Interviewer: What is the target?

Designer: It is a bacterial transcriptional regulator of the MerR family, possibly just one domain of it. The binder is a nanobody.

Interviewer: The target sequence is: MKKYFTIGETAALLGVSTQTLRFYDKKSILKPGYTDNENGYRYYTFEQFHYIDRIKYLQKMNMSLSDIKTIMESGDKIN

The starting nanobody is: QVQLQESGGGLVQPGGSLRLSCAASGSVSNIRLRGWYRQAPGKQREPVAISTSDGGAQYAEPVKGRFTISRDNAQNKVYLQMNSLKPEDTAVYYCWLLLSSSSKASWGQGTQVTVSS

A model of the two together, with the target as the first chain:
């Protein structure tokens, strides 16, 4: 049973670029659910799709990346 | 190009059931991923269910055990069986799919589901 989705599949579904997802990882806004130990490829979980949509929405509302990171780090109760 | 049309939404009482259907038309080829999203009034959209070409399925925690995604590859249809419906399931439900040949998912226009006594 597929538990993880490639960065390409995730980007294609959510309407973002793979560069955006790599950027979220680099800035510690959202880390991949799994990173392959051998080749460094990023994989995302089904549960993370909602968080990616939330980050997109907050950016669209002109929230700064530092504020977004703070909100994502404050925990799972963001509406 | 692929176009998606949802059907099967409506008004149902708590504890009831609905079966959503999604018909894919146009240049439908191998489907890599398919699924359902929903958006309740005043809320951000959220994933509901996903099915992969290998037959795996995953569900959002609030719907596990109550919803079942399935498909008919011959007719290019995706289904969502929704049982034991609750008022919090009230939302517009969107079908989506990702073809193996595409870099962007295709989305339907949505079908309304309302769970209310």
């Amino acid at each position: 049973m597929k538990k993880y989705f490639t960065i390409g599949e995730t980007a294609a579904l959510l309407g973002v670029s793979t560069q955006t997802l790599r950027f979220y990882d680099k800035k510690s806004i959202l880390k991949p659910g799994y990173t392959d130990n051998e080749n460094g490829y990023r994989y995302y979980t089904f549960e993370q799709f909602h968080y990616i949509d939330r980050i997109k929405y907050l950016q669209k509302m002109n929230m700064s990346l530092s504020d977004i990171k703070t909100i994502m780090e404050s925990g799972d109760k963001i509406n | 190009q692929v176009q998606l049309q949802e059907s099967g939404g409506g008004l149902v009482q708590p504890g009831g059931s609905l079966r959503l259907s999604c018909a894919a038309s146009g240049s439908v080829s191998n489907i890599r991923l398919r699924g359902w999203y929903r958006q309740a009034p005043g809320k951000q959209r959220e994933p509901v269910a996903i099915s992969t070409s290998d037959g795996g399925a995953q569900y959002a925690e609030p719907v596990k055990g109550r919803f079942t995604i399935s498909r008919d590859n011959a007719q290019n249809k995706v289904y969502l069986q929704m049982n034991s419906l609750k008022p919090e399931d009230t939302a517009v439900y969107y079908c989506w799919l990702l073809l193996s040949s595409s870099s962007k998912a295709s989305w339907g226009q949505g079908t309304q589901v309302t769970v209310s006594s």

Where is the site?

Designer: It spans the target's N-terminal loop, Met1 to Phe5, and the helical residues Glu9, Ala12, Leu13, Leu14, Phe46, Phe49, His50, Asp53, Arg54 and Lys56. Numbering is sequential along each chain, not by an antibody scheme. All structures and effects on binding here are computed, not measured.

Interviewer: How does I50P+Y59F, in CDR2, compare with the start?

Designer: It is a predicted loss. The nanobody's Ile50 rests against the target's Phe5 and Phe46, while Tyr59 only grazes Phe46. The variant has no reliable placement. Proline may distort the strand, though the two mutations cannot be judged separately.

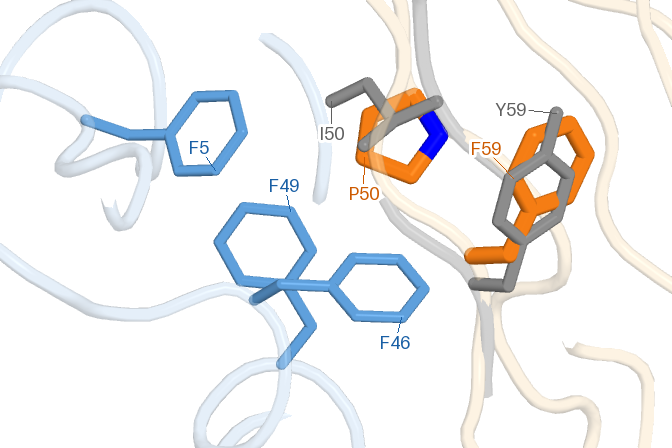
I50P+Y59F near the target's Phe5, Phe46 and Phe49, with old side chains gray, new ones orange and target residues blue. In every panel, a dashed line is a polar contact in that particular model; some don't hold up in repeat predictions, and the text doesn't count them.

Interviewer: What about D54T+A105W?

Designer: The calculation strongly disfavors it. The binder's Asp54 hardly reaches the target's Lys2, but Ala105 in CDR3 lies against Leu13 and makes a backbone-to-backbone hydrogen bond with Ala12. Tryptophan may be too bulky for so close an approach, although the variant's pose is too uncertain to tell.

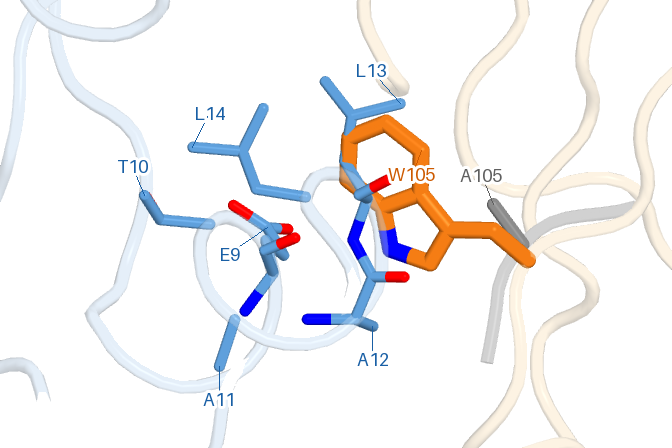
A105W overlaid on the earlier pose, beside target residues Glu9 to Leu14.

Interviewer: And Q58Y+W96L?

Designer: That is predicted to impair binding severely. The nanobody's Gln58 hydrogen-bonds to the target's Lys2 backbone and touches Phe46, while Trp96 covers Leu13. No trustworthy pose emerges. Losing the amide or shrinking the nonpolar cover could each be responsible.

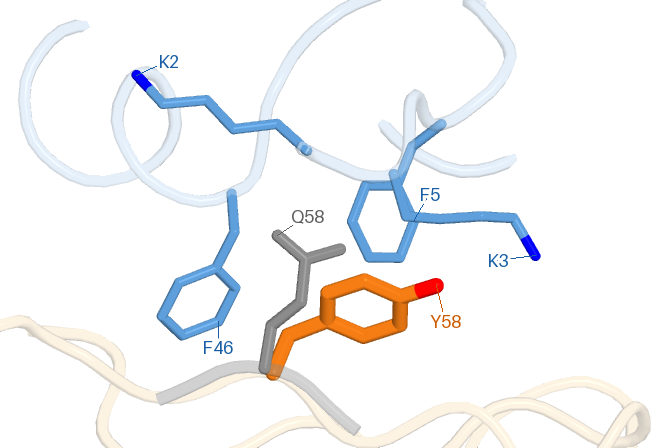
Q58Y with the target's Lys2, Lys3, Phe5 and Phe46.

Interviewer: How does L33I+A105L fare?

Designer: It brings a large predicted loss, with no dependable pose. The binder's Leu33, in CDR1, normally contacts the target's Phe5 and Glu9. Isoleucine branches nearer the backbone and may fit differently, while leucine at 105 might crowd the hydrogen bond to the target's Ala12.

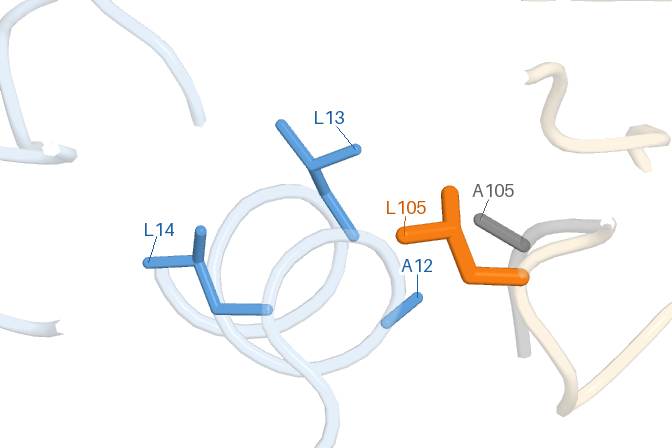
A105L overlaid on the earlier pose, near the target's Ala12, Leu13 and Leu14.

Interviewer: What happens with S103V+K104W in CDR3?

Designer: The pair is predicted to diminish binding sharply. Both original residues merely brush the target's Ala12, so their contacts do not explain why the variant finds no convincing position.

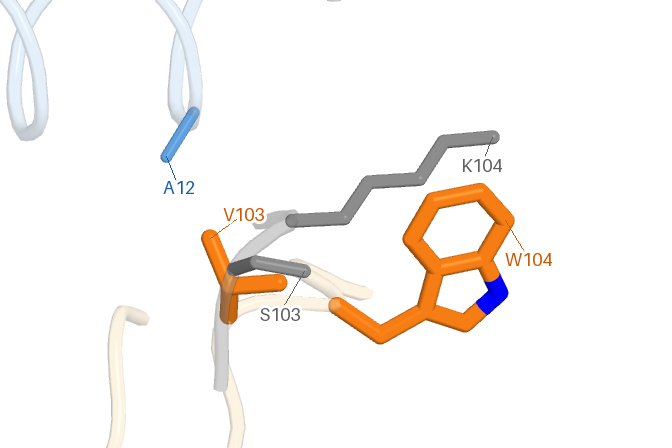
S103V+K104W overlaid on the earlier pose, beside the target's Ala12.

Interviewer: And Y59N+L98P?

Designer: It is heavily disfavored by the calculation, and its placement is unclear. The binder's Tyr59 has little contact to lose, but Leu98 sits against the target's Ala12. Proline would shorten that nonpolar reach and could reshape CDR3.

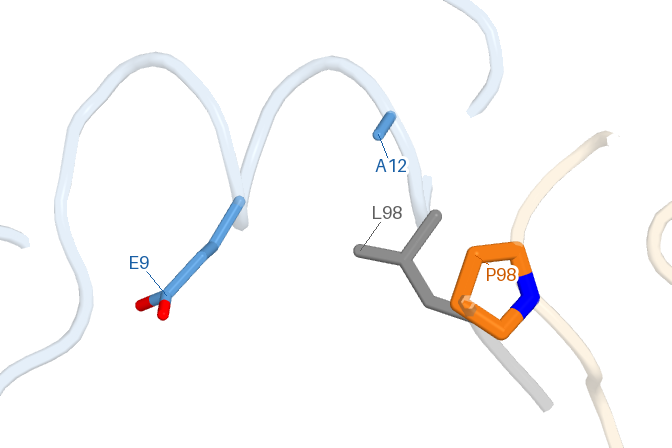
L98P overlaid on the earlier pose, near the target's Glu9 and Ala12.

Interviewer: What does D54S+S103Y do?

Designer: The result is a steep predicted loss. The binder's Asp54 and Ser103 only skim the target's Lys2 and Ala12, respectively. The variant cannot be placed reliably, and such faint contacts leave the cause open.

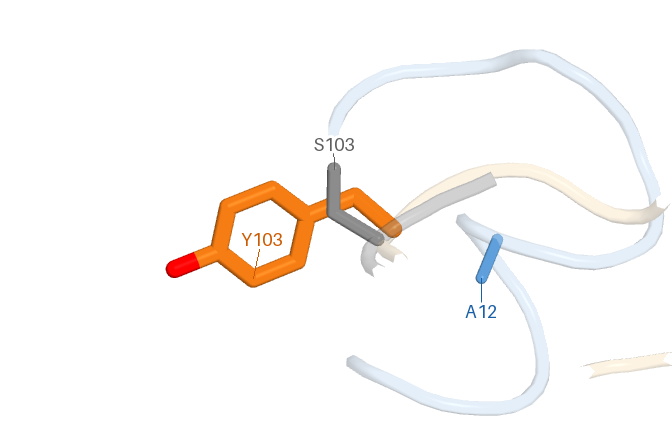
S103Y overlaid on the earlier pose, beside the target's Ala12.

Interviewer: How about R32K+K104V?

Designer: This is a predicted gain, and it replaces the start as the best design so far. Lys32 in CDR1 keeps the positive charge, lying against the target's Glu9 and forming a salt bridge as arginine does. Val104, like the lysine it replaces, scarcely meets Ala12. These essentially unchanged contacts do not explain the gain.

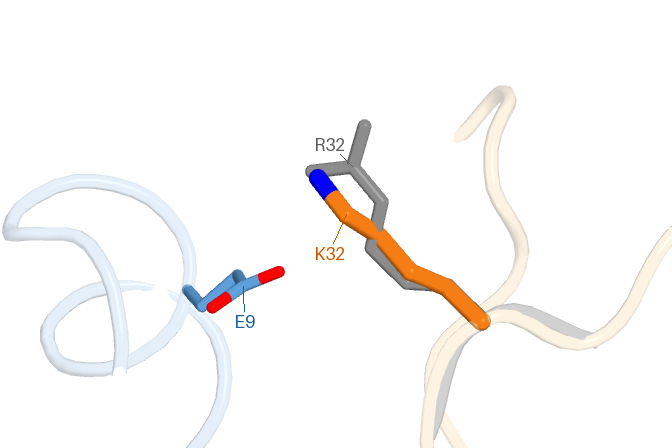
R32K beside the target's Glu9.

Interviewer: On that new background, what about L33M+L98D?

Designer: The calculation disfavors it by a wide margin and yields no credible pose. The binder's Leu33 contacts the target's Phe5 and Glu9, and Leu98 now touches Glu9 as well as Ala12. Aspartate would put a negative charge near Glu9, so repulsion is plausible, though methionine may contribute.

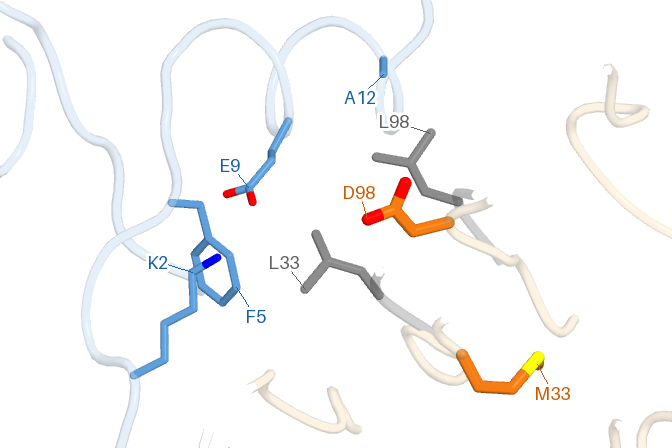
L33M+L98D overlaid on the earlier pose, with the target's Lys2, Phe5, Glu9 and Ala12.

Interviewer: And I50F+Y59T?

Designer: That variant is predicted to impair binding. Phe50 does not hold isoleucine's contacts with the target's Phe5 and Phe46, and Thr59 makes no lasting contact either. The nanobody shifts, and its framework Pro47 loses the target's His50. Perhaps a rigid ring fits this aromatic patch less well than isoleucine.

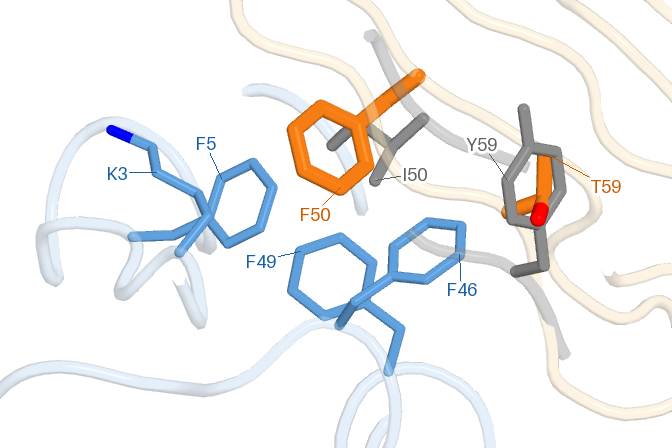
I50F+Y59T with the target's Lys3, Phe5, Phe46 and Phe49.

Interviewer: What comes of T52R+G56W, also in CDR2?

Designer: It is predicted to boost binding and becomes the best design so far. Arg52 retains threonine's contacts with the target's Lys2 and Phe5, adding hydrogen bonds to the Lys2 and Tyr4 backbone and a salt bridge with Glu9. Where glycine has no consistent contact, Trp56 leans on Lys2 and Lys3.

Arginine's long reach suits backbone carbonyls, and tryptophan can cover the nonpolar stems of lysines, so both may help. The binder's Asp54 also gains a salt bridge with the target's Lys2, and its Gln58 a hydrogen bond to Glu47.

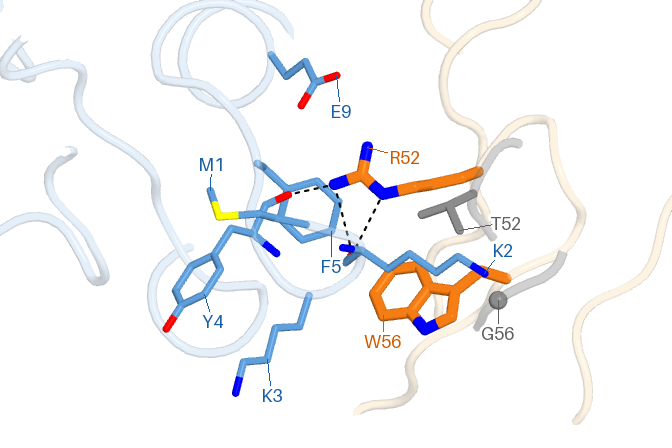
T52R+G56W with the target's Met1 to Phe5 and Glu9.

Interviewer: Building on that, how does K32E+A105W do?

Designer: A major loss is predicted, and the pose becomes uncertain. Glutamate replaces the binder's salt-bridging Lys32 with a charge that should repel the target's Glu9. Tryptophan again replaces the small Ala105 next to the target's Ala12 and Leu13. Either could be enough.

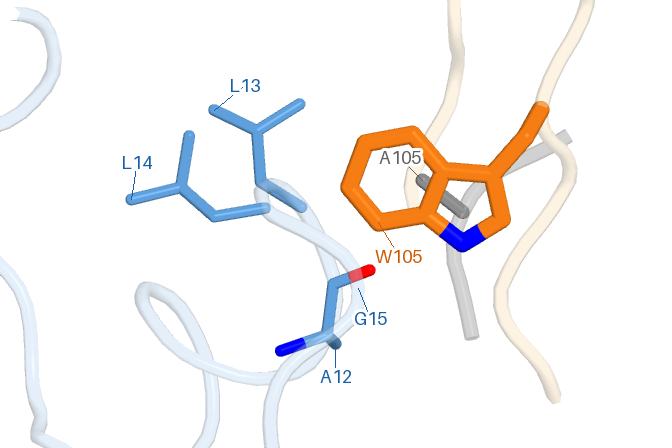
A105W overlaid on the earlier pose, beside target residues Ala12 to Gly15.

Interviewer: What about I50W+S103T?

Designer: It is predicted to diminish binding greatly, with no settled pose. The binder's Ser103 is marginal, just grazing the target's Ala12. The likelier cause is tryptophan fitting poorly where Ile50 meets the target's Phe5 and Phe46, but that is an inference.

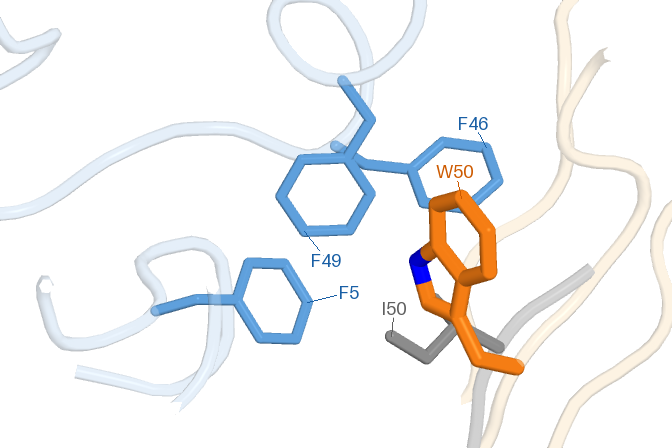
I50W overlaid on the earlier pose, near the target's Phe5, Phe46 and Phe49.

Interviewer: And K32S+L33K, in CDR1?

Designer: The calculation strongly disfavors this pair and cannot position it reliably. Serine cannot reproduce Lys32's salt bridge with the target's Glu9. Moving the positive charge to 33 apparently does not compensate, perhaps because it replaces the leucine next to the target's nonpolar Phe5.

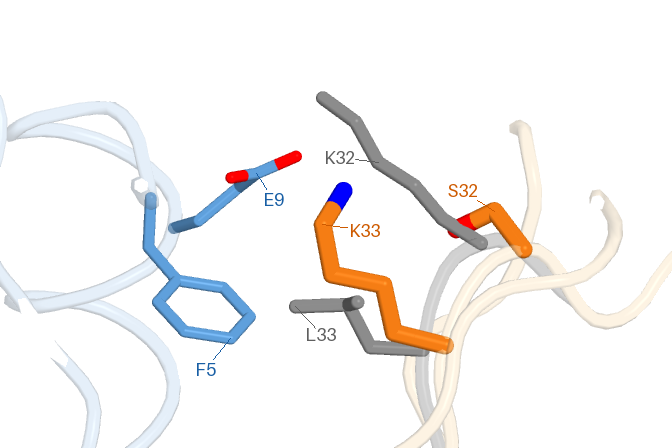
K32S+L33K overlaid on the earlier pose, with the target's Phe5 and Glu9.

Interviewer: How does I50M+A105Q turn out?

Designer: It is another large predicted loss, without a clear pose. Flexible methionine may not match Ile50's fit against the target's Phe5 and Phe46. Glutamine, like tryptophan and leucine, enlarges the binder's Ala105 beside the target's Ala12 and Leu13. Both positions may be sensitive to shape.

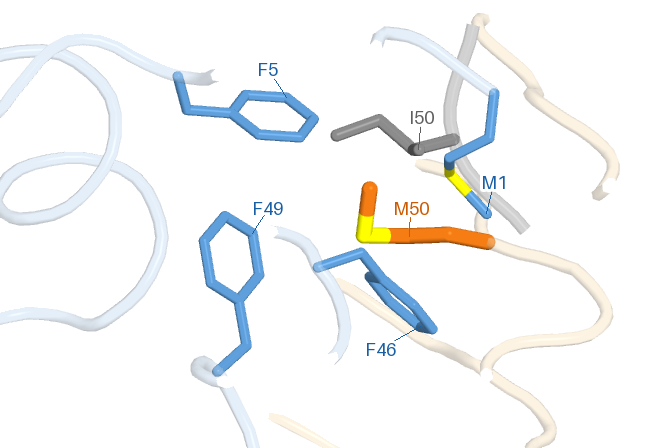
I50M with the target's Met1, Phe5, Phe46 and Phe49.

Interviewer: What about S53A+Q58E?

Designer: It is predicted to improve binding, so both mutations are kept. Binder position 53 has no persistent target contact as serine or alanine. Glu58 stays against the target's Phe46 but loses glutamine's hydrogen bond to Glu47. The contacts do not account for the gain, although a negative charge might suit the target's lysine-rich N-terminus.

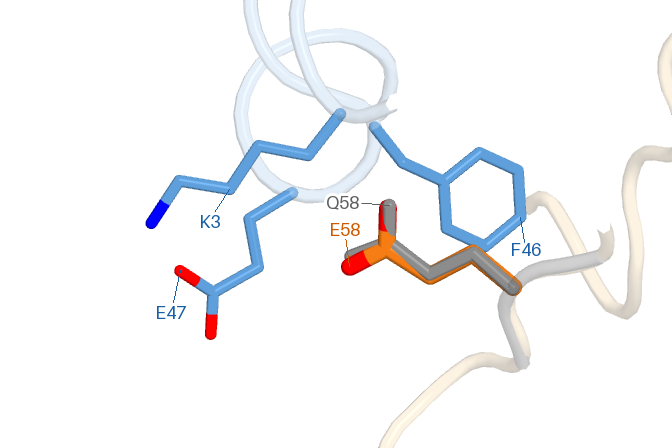
Q58E with the target's Lys3, Phe46 and Glu47.

Interviewer: Which design is best overall?

Designer: The one carrying R32K+T52R+S53A+G56W+Q58E+K104V. The calculation favors it far above the start and models its interface confidently.

Its sequence is: QVQLQESGGGLVQPGGSLRLSCAASGSVSNIKLRGWYRQAPGKQREPVAISRADGWAEYAEPVKGRFTISRDNAQNKVYLQMNSLKPEDTAVYYCWLLLSSSSVASWGQGTQVTVSS

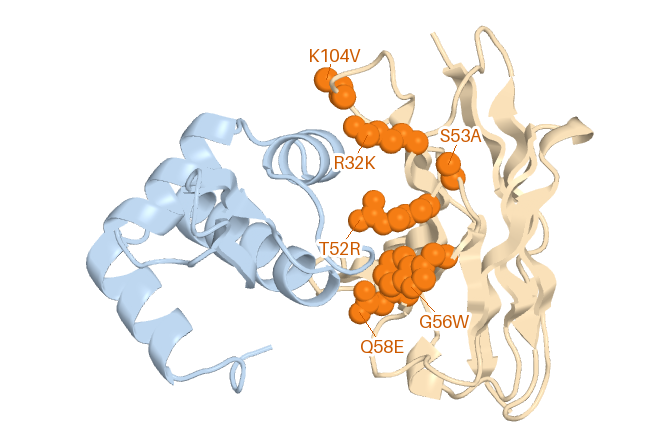
The final complex, with the target pale blue, the binder pale orange and side chains that differ from the start as orange spheres.

Interviewer: So what does this target want from a binder?

Designer: The predictions favor snug nonpolar contacts bordered by matched polar groups. The binder's Leu33 and Ile50 meet the target's Phe5, while Pro47, Ile50 and Glu58 meet Phe46. Trp96, Ala105 and Trp107 gather around the target's Leu13, with Leu98 and Ala105's backbone at Ala12.

A positive side chain at binder position 32 suits the target's Glu9. The target's N-terminal loop appears to welcome a long hydrogen-bond donor at 52 and a broad aromatic at 56. Arg52's backbone-directed bonds persist in the final model, whereas the salt bridges of Arg52 and Asp54 do not. Framework Tyr37 and Arg45, never varied, engage the target's Asp53 through a hydrogen bond and a salt bridge.

The predictions argue against enlarging the binder's Ala105, replacing Ile50 or Leu33, putting proline at 98, or placing acids near the target's Glu9. Because every variant pairs two mutations, these preferences for individual positions remain inferences.